Mutating a minibinder against a bacterial MFS transporter

The target is a bacterial MFS transporter, possibly a single domain of it: MVEADGLCMSYGPVVALADASFKAKKGEVLGLLGPNGAGKTTTMKILTTQIVPTAGQAKVAGFDILKEAIEVRRRVGYLPETPPLYPEMEVAEYLDFVGKARGLDGAALKQRVDYVVHACGLRTVYRTPVGTLSRGYGQRTGLAQALIHDPEVLILDEPTSGLDPIQIMGIRELIRAIAKDKTILFSTHILQEAQAISDRIVIITEGNIVADGTVEELEAKVSRGQRFSLTVKTAASDLKNALTGLKSRADIDFNITELSGYSKAMIETSSGTGIWEQLTELIHTNKWPVKEFTRKRASLEEAFRYYVKPRTKEKAA

The starting minibinder is: MKLPKDAQDALDYYTELFKRRYKKLPKGKRKQYRKDRIEDFKKLVYFFFMEDVAEEQLKQFKRRSKS

Computed backbone of the complex, before any changes:
């Protein structure tokens, strides 16, 4: 449904996109996650035909963004971070204008306006000037604008940015409801939003795609085997000696910290088997009182830090 | 590419809304109001229409909003 192949964009000496390649499947919610300035907005402007890329190719809903821009625009709804508004228009007047701009006529226009007002929860602000809306209602109005012509693909730039937690939950629920019959590409710099909304996540930094996968896949790529957290009531030296002994027999690495009368080890293995059982045996042999003994996996936050880390570039093999 | 009739009607409505509000303002506030509404109109037409159409519509709005 969305295909980007080698997208590049330069603004004079500034390279906003160096190589952006990714795909979103029909019916998929794809999150474009990255720090501010990473190329998220530039990517979305290219895919919505708002700007022409310096190089590369893209198709949206099966149409080429360069040769078939009008066909793309008919099939794409775009919520930019700051929607263009005439502040003195009521919500009703604004949506009527947007529908007409998309080529809707009288009866069809009325039906689509009624639909998006209901779907986006705008009934109570229908006659309210757009410029006086709360940020939450402003975003709902922007979503209604993006939906009015019944597009197959939605492209949403930072759809929850600047909202309080209750407003964020409402927007998430709205996006999930829309996603039932549409393909969605949204951007965020907030990991929690990417994780909460996306089926897959693409990580972009410095104009490059550095990762692409489900949350589980991204976490697995930085989880180089098994991880264990063991917190026991013993001296750090005792725990270190025991784990050093285990290291001579098993392929593990560990790090120990002291916590108010307890010692905590983070234990990793890339290829060891039976490590849980061997740790259990160490606990029993040393008669350590146990506060915590759990299997751990990397978080999305750890994966994000790994991929956007400036010291080392790592390519998947 | 020229606009569909309904889209042109919507832009004409936007211009008439501007004119009504402009006439109600004290003279000292009119210059800034027009400047702000031109910027709003520019953002609107460049968002919804192809660049050549948007530029022509912006040029027309600037002309029509002078009085």

All structures and binding outcomes here come from computational prediction, and none is measured.

Q: In the starting binder, D6 in helix 1 rests against target K100, and M50, in the loop after helix 2, touches target R73. What do D6N and M50F do together?

A: The mutant is a better predicted binder and becomes the current lead. N6 keeps its contact and adds a hydrogen bond to the backbone of target L104, while F50 spreads across target A69, I70 and R73. Either the new bond or the ring's broader packing may be responsible.

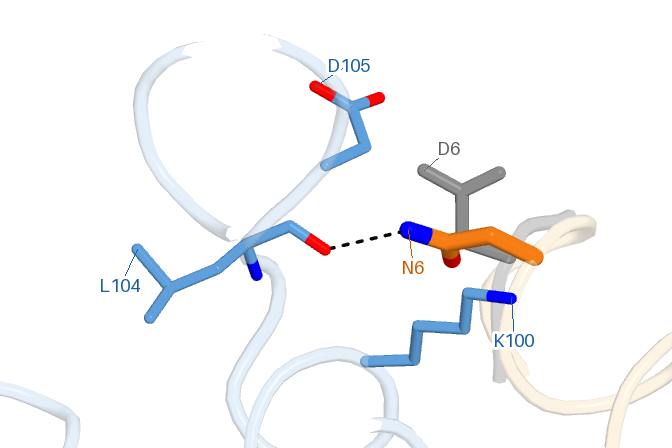
D6N beside target K100, L104 and D105, with the old side chain gray, the new one orange and target residues blue. These views use one predicted model apiece and draw its polar contacts as dashes; the description keeps to bonds found in a majority of the models.

Q: Binder R21 in helix 1 packs against target E88 and forms a salt bridge with it, and binder R37 in helix 2 lies on target Y86. How does R21K with R37M fare?

A: It ranks far lower and is dropped. K21 keeps the salt bridge without the packing, and M37 leaves target Y86 and only grazes E88. Methionine may be a poor fit beside that acidic residue, though the two mutations cannot be separated.

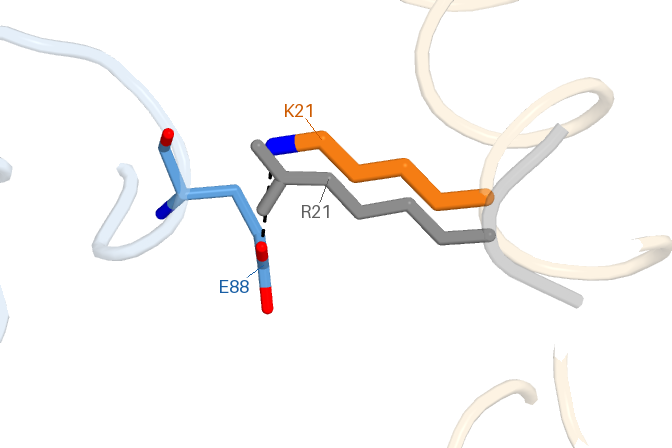
R21K next to target E88.

Q: Binder A10 sits against target F97 and K100. Binder F47 contacts target Y78, P80, P84 and Q145, with a backbone hydrogen bond to Q50. What follows from A10Y and F47I?

A: Predicted binding is much poorer, so the current lead stays. The mutant cannot be placed reliably, leaving no contacts to interpret. Crowding at position 10 and loss of the ring at 47 are both plausible causes.

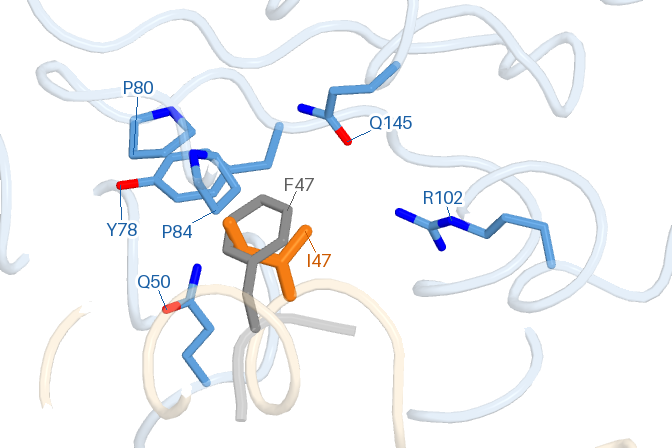
F47I with target Q50, Y78, P80, P84, R102 and Q145.

Q: Binder D9 has no lasting target contact, while binder Y33 packs against target E88 and hydrogen bonds to it. What is the effect of D9N with Y33F?

A: This mutant ranks lower and is set aside. N9 still makes no steady contact, and F33, lacking the hydroxyl, hardly reaches target E88. The hydrogen bond may matter in this lead, but an effect of D9N cannot be excluded.

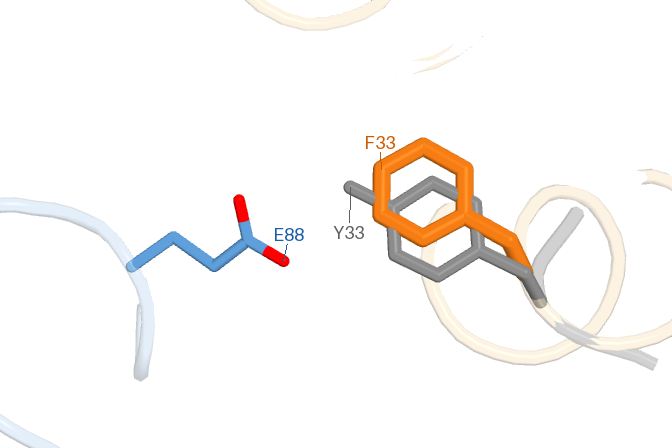
Y33F near target E88.

Q: Binder L11 touches target F97, and binder F50 covers target A69, I70 and R73. Where does L11F with the reversion F50M rank?

A: It is about level with the current lead, which is retained. F11 still meets target F97. M50 loses target I70, while binder F49 gains a backbone hydrogen bond to target R73. Both positions may be tolerant, or the effects may cancel.

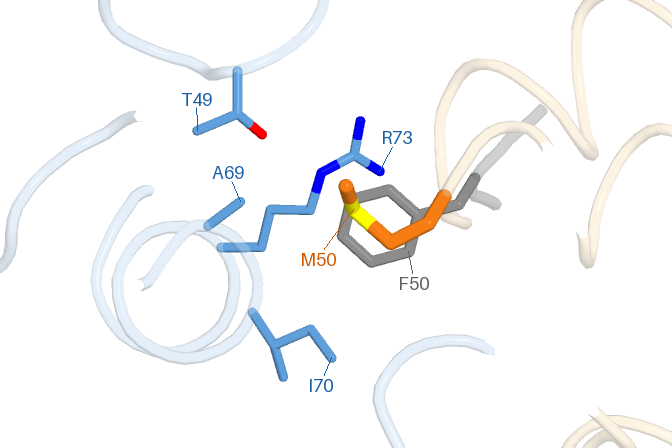
F50M among target T49, A69, I70 and R73.

Q: Binder A10 lies against target F97 and K100, and binder Y46 only brushes target Q50. What happens with A10Y and Y46F?

A: The result is a far poorer predicted binder, and neither mutation is kept. F46 remains at the fringe, but Y10 now contacts target F97 and A101, and the contacts of helix 1 shift. Binder N6 moves its hydrogen bond from the backbone of target L104 to that of A101, binder Y13 gains target F97, and binder L11 and Y14 lose target F97 and M89, respectively. Two setbacks involving A10Y suggest that the helix needs a small residue here.

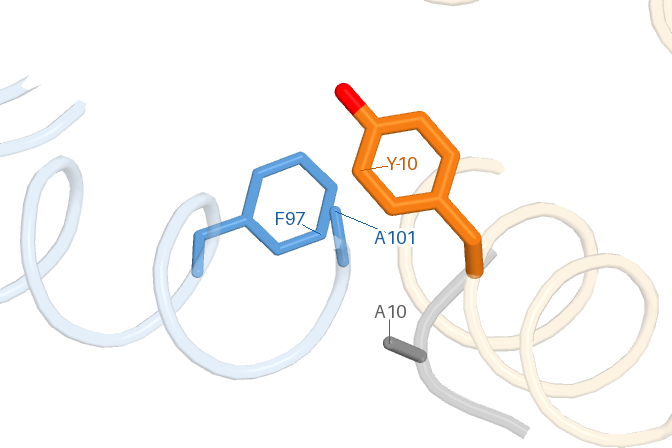
A10Y by target F97 and A101, with the old binder laid onto the new pose.

Q: Binder L44 in helix 2 packs against target F97, whereas binder F61 in helix 3 has no consistent target contact. How do L44M and F61V perform?

A: They rank far lower and are discarded. No dependable pose emerges, so contacts cannot explain the drop. Flexible methionine may pack less well than leucine, or shrinking F61 may disturb the binder's own fold.

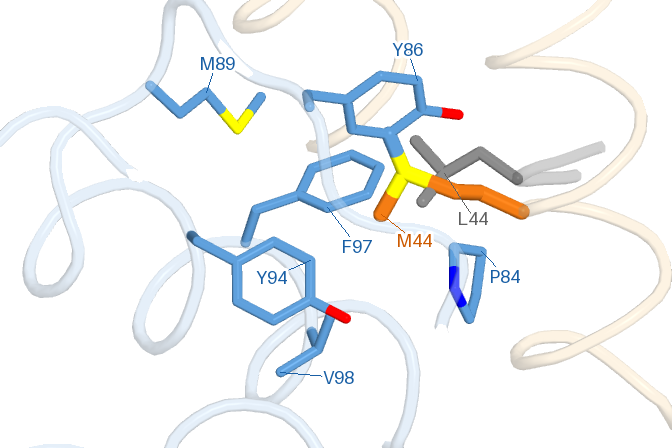
L44M with target P84, Y86, M89, Y94, F97 and V98.

Q: Binder R37 rests on target Y86, and binder F50 on target A69, I70 and R73. What comes of R37K with F50Y?

A: The pair ranks higher and is carried into the current lead. K37 packs against target E88 and forms a salt bridge with it. Y50 keeps the ring's contacts and adds a hydrogen bond to the backbone of target I70. Either polar interaction could help.

Helix 1 changes too. Binder K5 forms a salt bridge with target D105, although binder D9 brings a like charge close to that residue. Binder N6 switches its bond from the backbone of target L104 to that of A101, and binder L11 loses target F97.

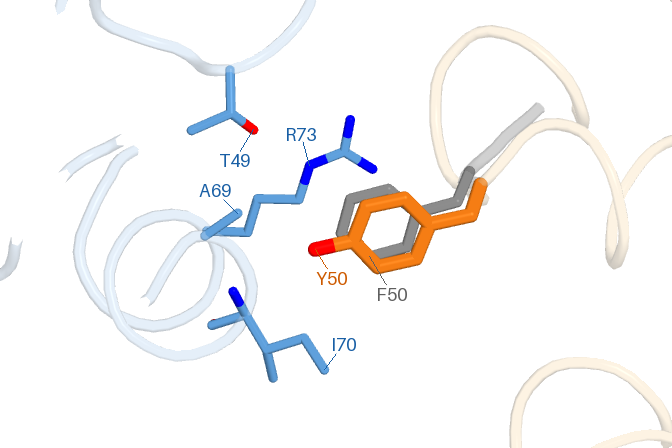
F50Y beside target T49, A69, I70 and R73.

Q: Binder R21 now touches target E88, hydrogen bonds to its backbone and forms a salt bridge with target E93. Binder Y33 and K37 also pack against E88, with K37 pairing with its charge. What do R21K, Y33F and K37Q do?

A: Together they give a better predicted binder, which becomes the current lead. K21 keeps the backbone bond and the salt bridge, and F33 and Q37 both lie against target E88. The salt bridge from position 37 is gone, so the contacts do not readily explain the gain. Y33 has no hydrogen bond to lose in this setting, which may be why Y33F is tolerated. The presence of R21K here also casts suspicion on R37M for the earlier drop.

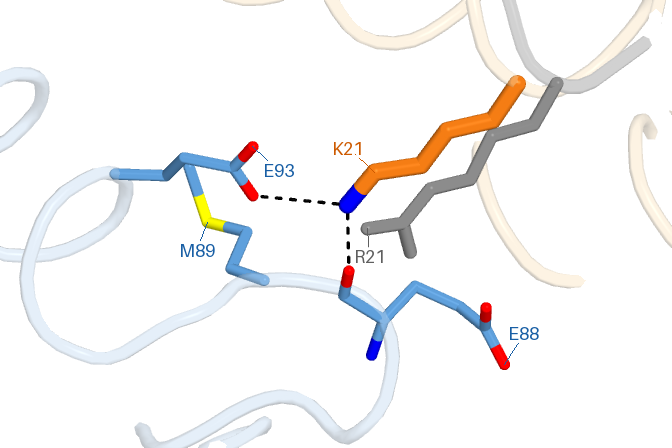
R21K with target E88, M89 and E93.

Q: Binder Q37 contacts target E88, and binder F47 lies across target Y78, P80 and P84. How does Q37T with F47I compare?

A: It falls far below the current lead and is not kept. T37 merely skims target Y86, and I47 retains only target P84. Binder Y13 also loses target E93, and binder F48 loses target F97. The shorter, beta-branched side chains probably lack reach and suit a helix less well.

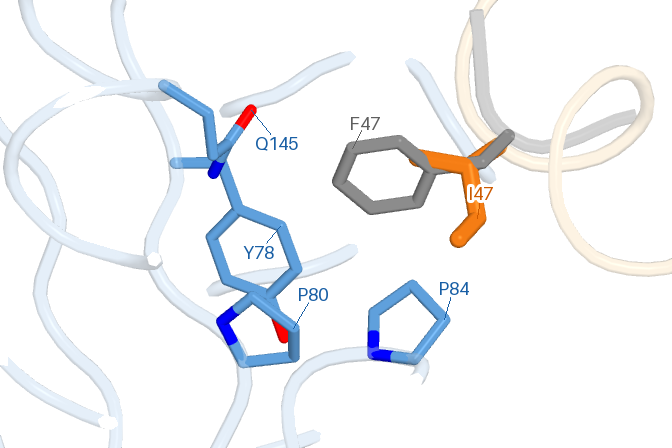
F47I near target Y78, P80, P84 and Q145.

Q: Binder L44 touches target Y86 and F97, and binder F48 nestles among target F97, V98, A101 and R102. What results from L44F with F48Y?

A: A much poorer predicted binder results, leaving the current lead in place. F44 reaches target P84, L85 and Y94 as well as Y86 and F97. Y48 hydrogen bonds to target Q145 but loses F97, and binder Y13 loses target E93. The added bulk may displace packing that is worth more than the new contacts.

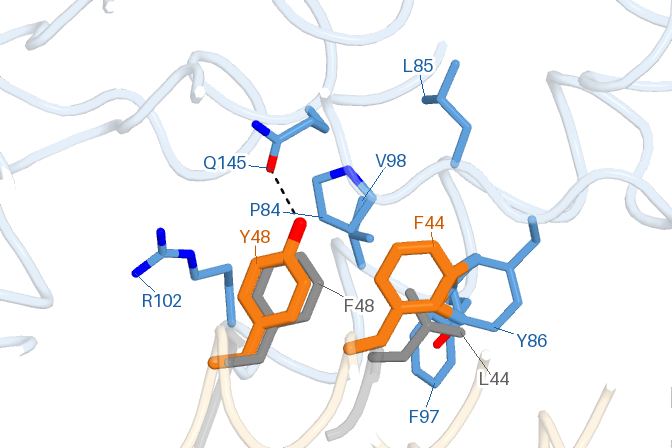
F48Y and L44F among target P84, L85, Y86, F97, V98, R102 and Q145.

Q: Binder L17 rests on target E93, and binder K21 bonds to target E93 and the E88 backbone. Binder F48 contacts target F97, V98, A101 and R102. How do L17K, K21R and F48Y fare?

A: The mutant ranks far lower and is dropped. Its placement is too uncertain to yield contacts. Since earlier leads carry R21, the likelier causes are the new charge at 17 or the hydroxyl at 48, which would sit in a largely nonpolar patch.

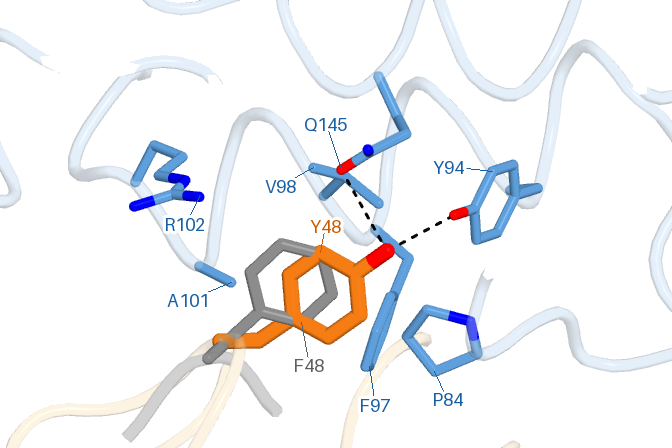
F48Y with target P84, Y94, F97, V98, A101, R102 and Q145.

Q: Binder F48 has those same partners, while binder V53 in helix 3 has no steady partner on the target. What is the effect of F48L with V53L?

A: Predicted binding is far poorer, and the current lead stands. L48 touches only target A101, L53 makes no lasting contact, and binder Y13 loses target E93. Leucine probably cannot fill the space of the ring, though V53L could contribute indirectly.

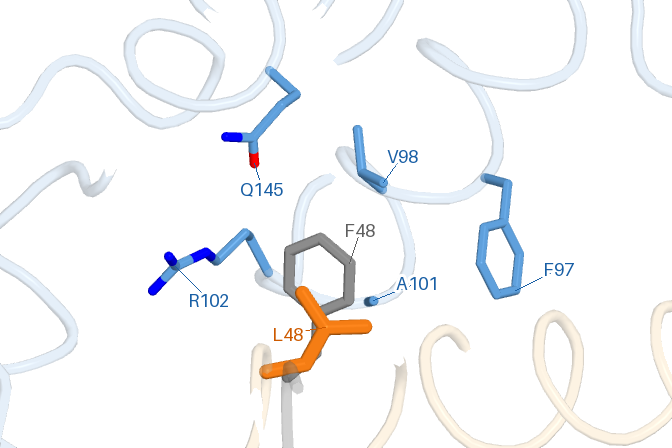
F48L beside target F97, V98, A101, R102 and Q145.

Q: Binder L17 packs against target E93, and binder L44 against target Y86 and F97. Where does L17I with L44F rank?

A: It ranks much lower and is set aside. I17 scarcely reaches target M89 and E93. F44 adds target V98 and A101 and a backbone hydrogen bond to Y86, but binder F48 loses target F97. Both L44F mutants lose that contact at position 48, suggesting that a ring at 44 crowds its neighbor one helical turn away.

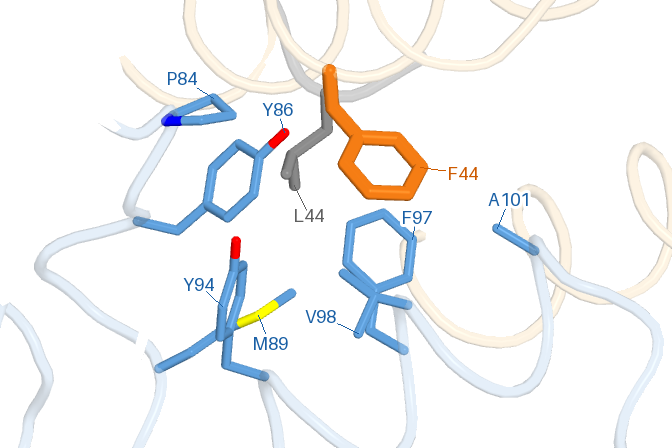
L44F among target P84, Y86, M89, Y94, F97, V98 and A101.

The best design overall is the lead produced by R21K, Y33F and K37Q. It differs from the start by D6N, R21K, Y33F, R37Q and M50Y, ranks far higher than the start, and has a confidently predicted interface.

Its sequence is: MKLPKNAQDALDYYTELFKRKYKKLPKGKRKQFRKDQIEDFKKLVYFFFYEDVAEEQLKQFKRRSKS

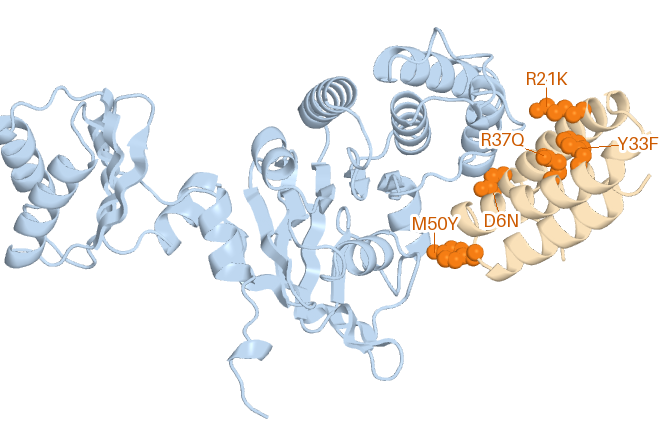
The whole final complex, with the target pale blue, the binder pale orange and side chains that differ from the start as orange spheres.

Against this target, the predictions favor a closely fitted hydrophobic face on binder helix 2: leucine at 44 against target Y86 and F97, phenylalanine at 47 against target Y78, P80 and P84, and phenylalanine at 48 against target F97, V98, A101 and R102. On helix 1, they favor a small residue at 10, with binder Y13 and Y14 also covering target F97.

Around that core, they favor long polar side chains near the target's acidic E88 and E93, such as lysine at binder position 21 and glutamine or lysine at 37. The best design also has N6 bonding to the target backbone, K5 pairing with target D105, and a ring at 50 on target R73, although that position appears more forgiving.

The predictions argue against bulk at binder position 10, methionine or threonine at 37, methionine or phenylalanine at 44, isoleucine at 47, and leucine or tyrosine at 48. Each preference is an inference, since every mutant carries more than one change.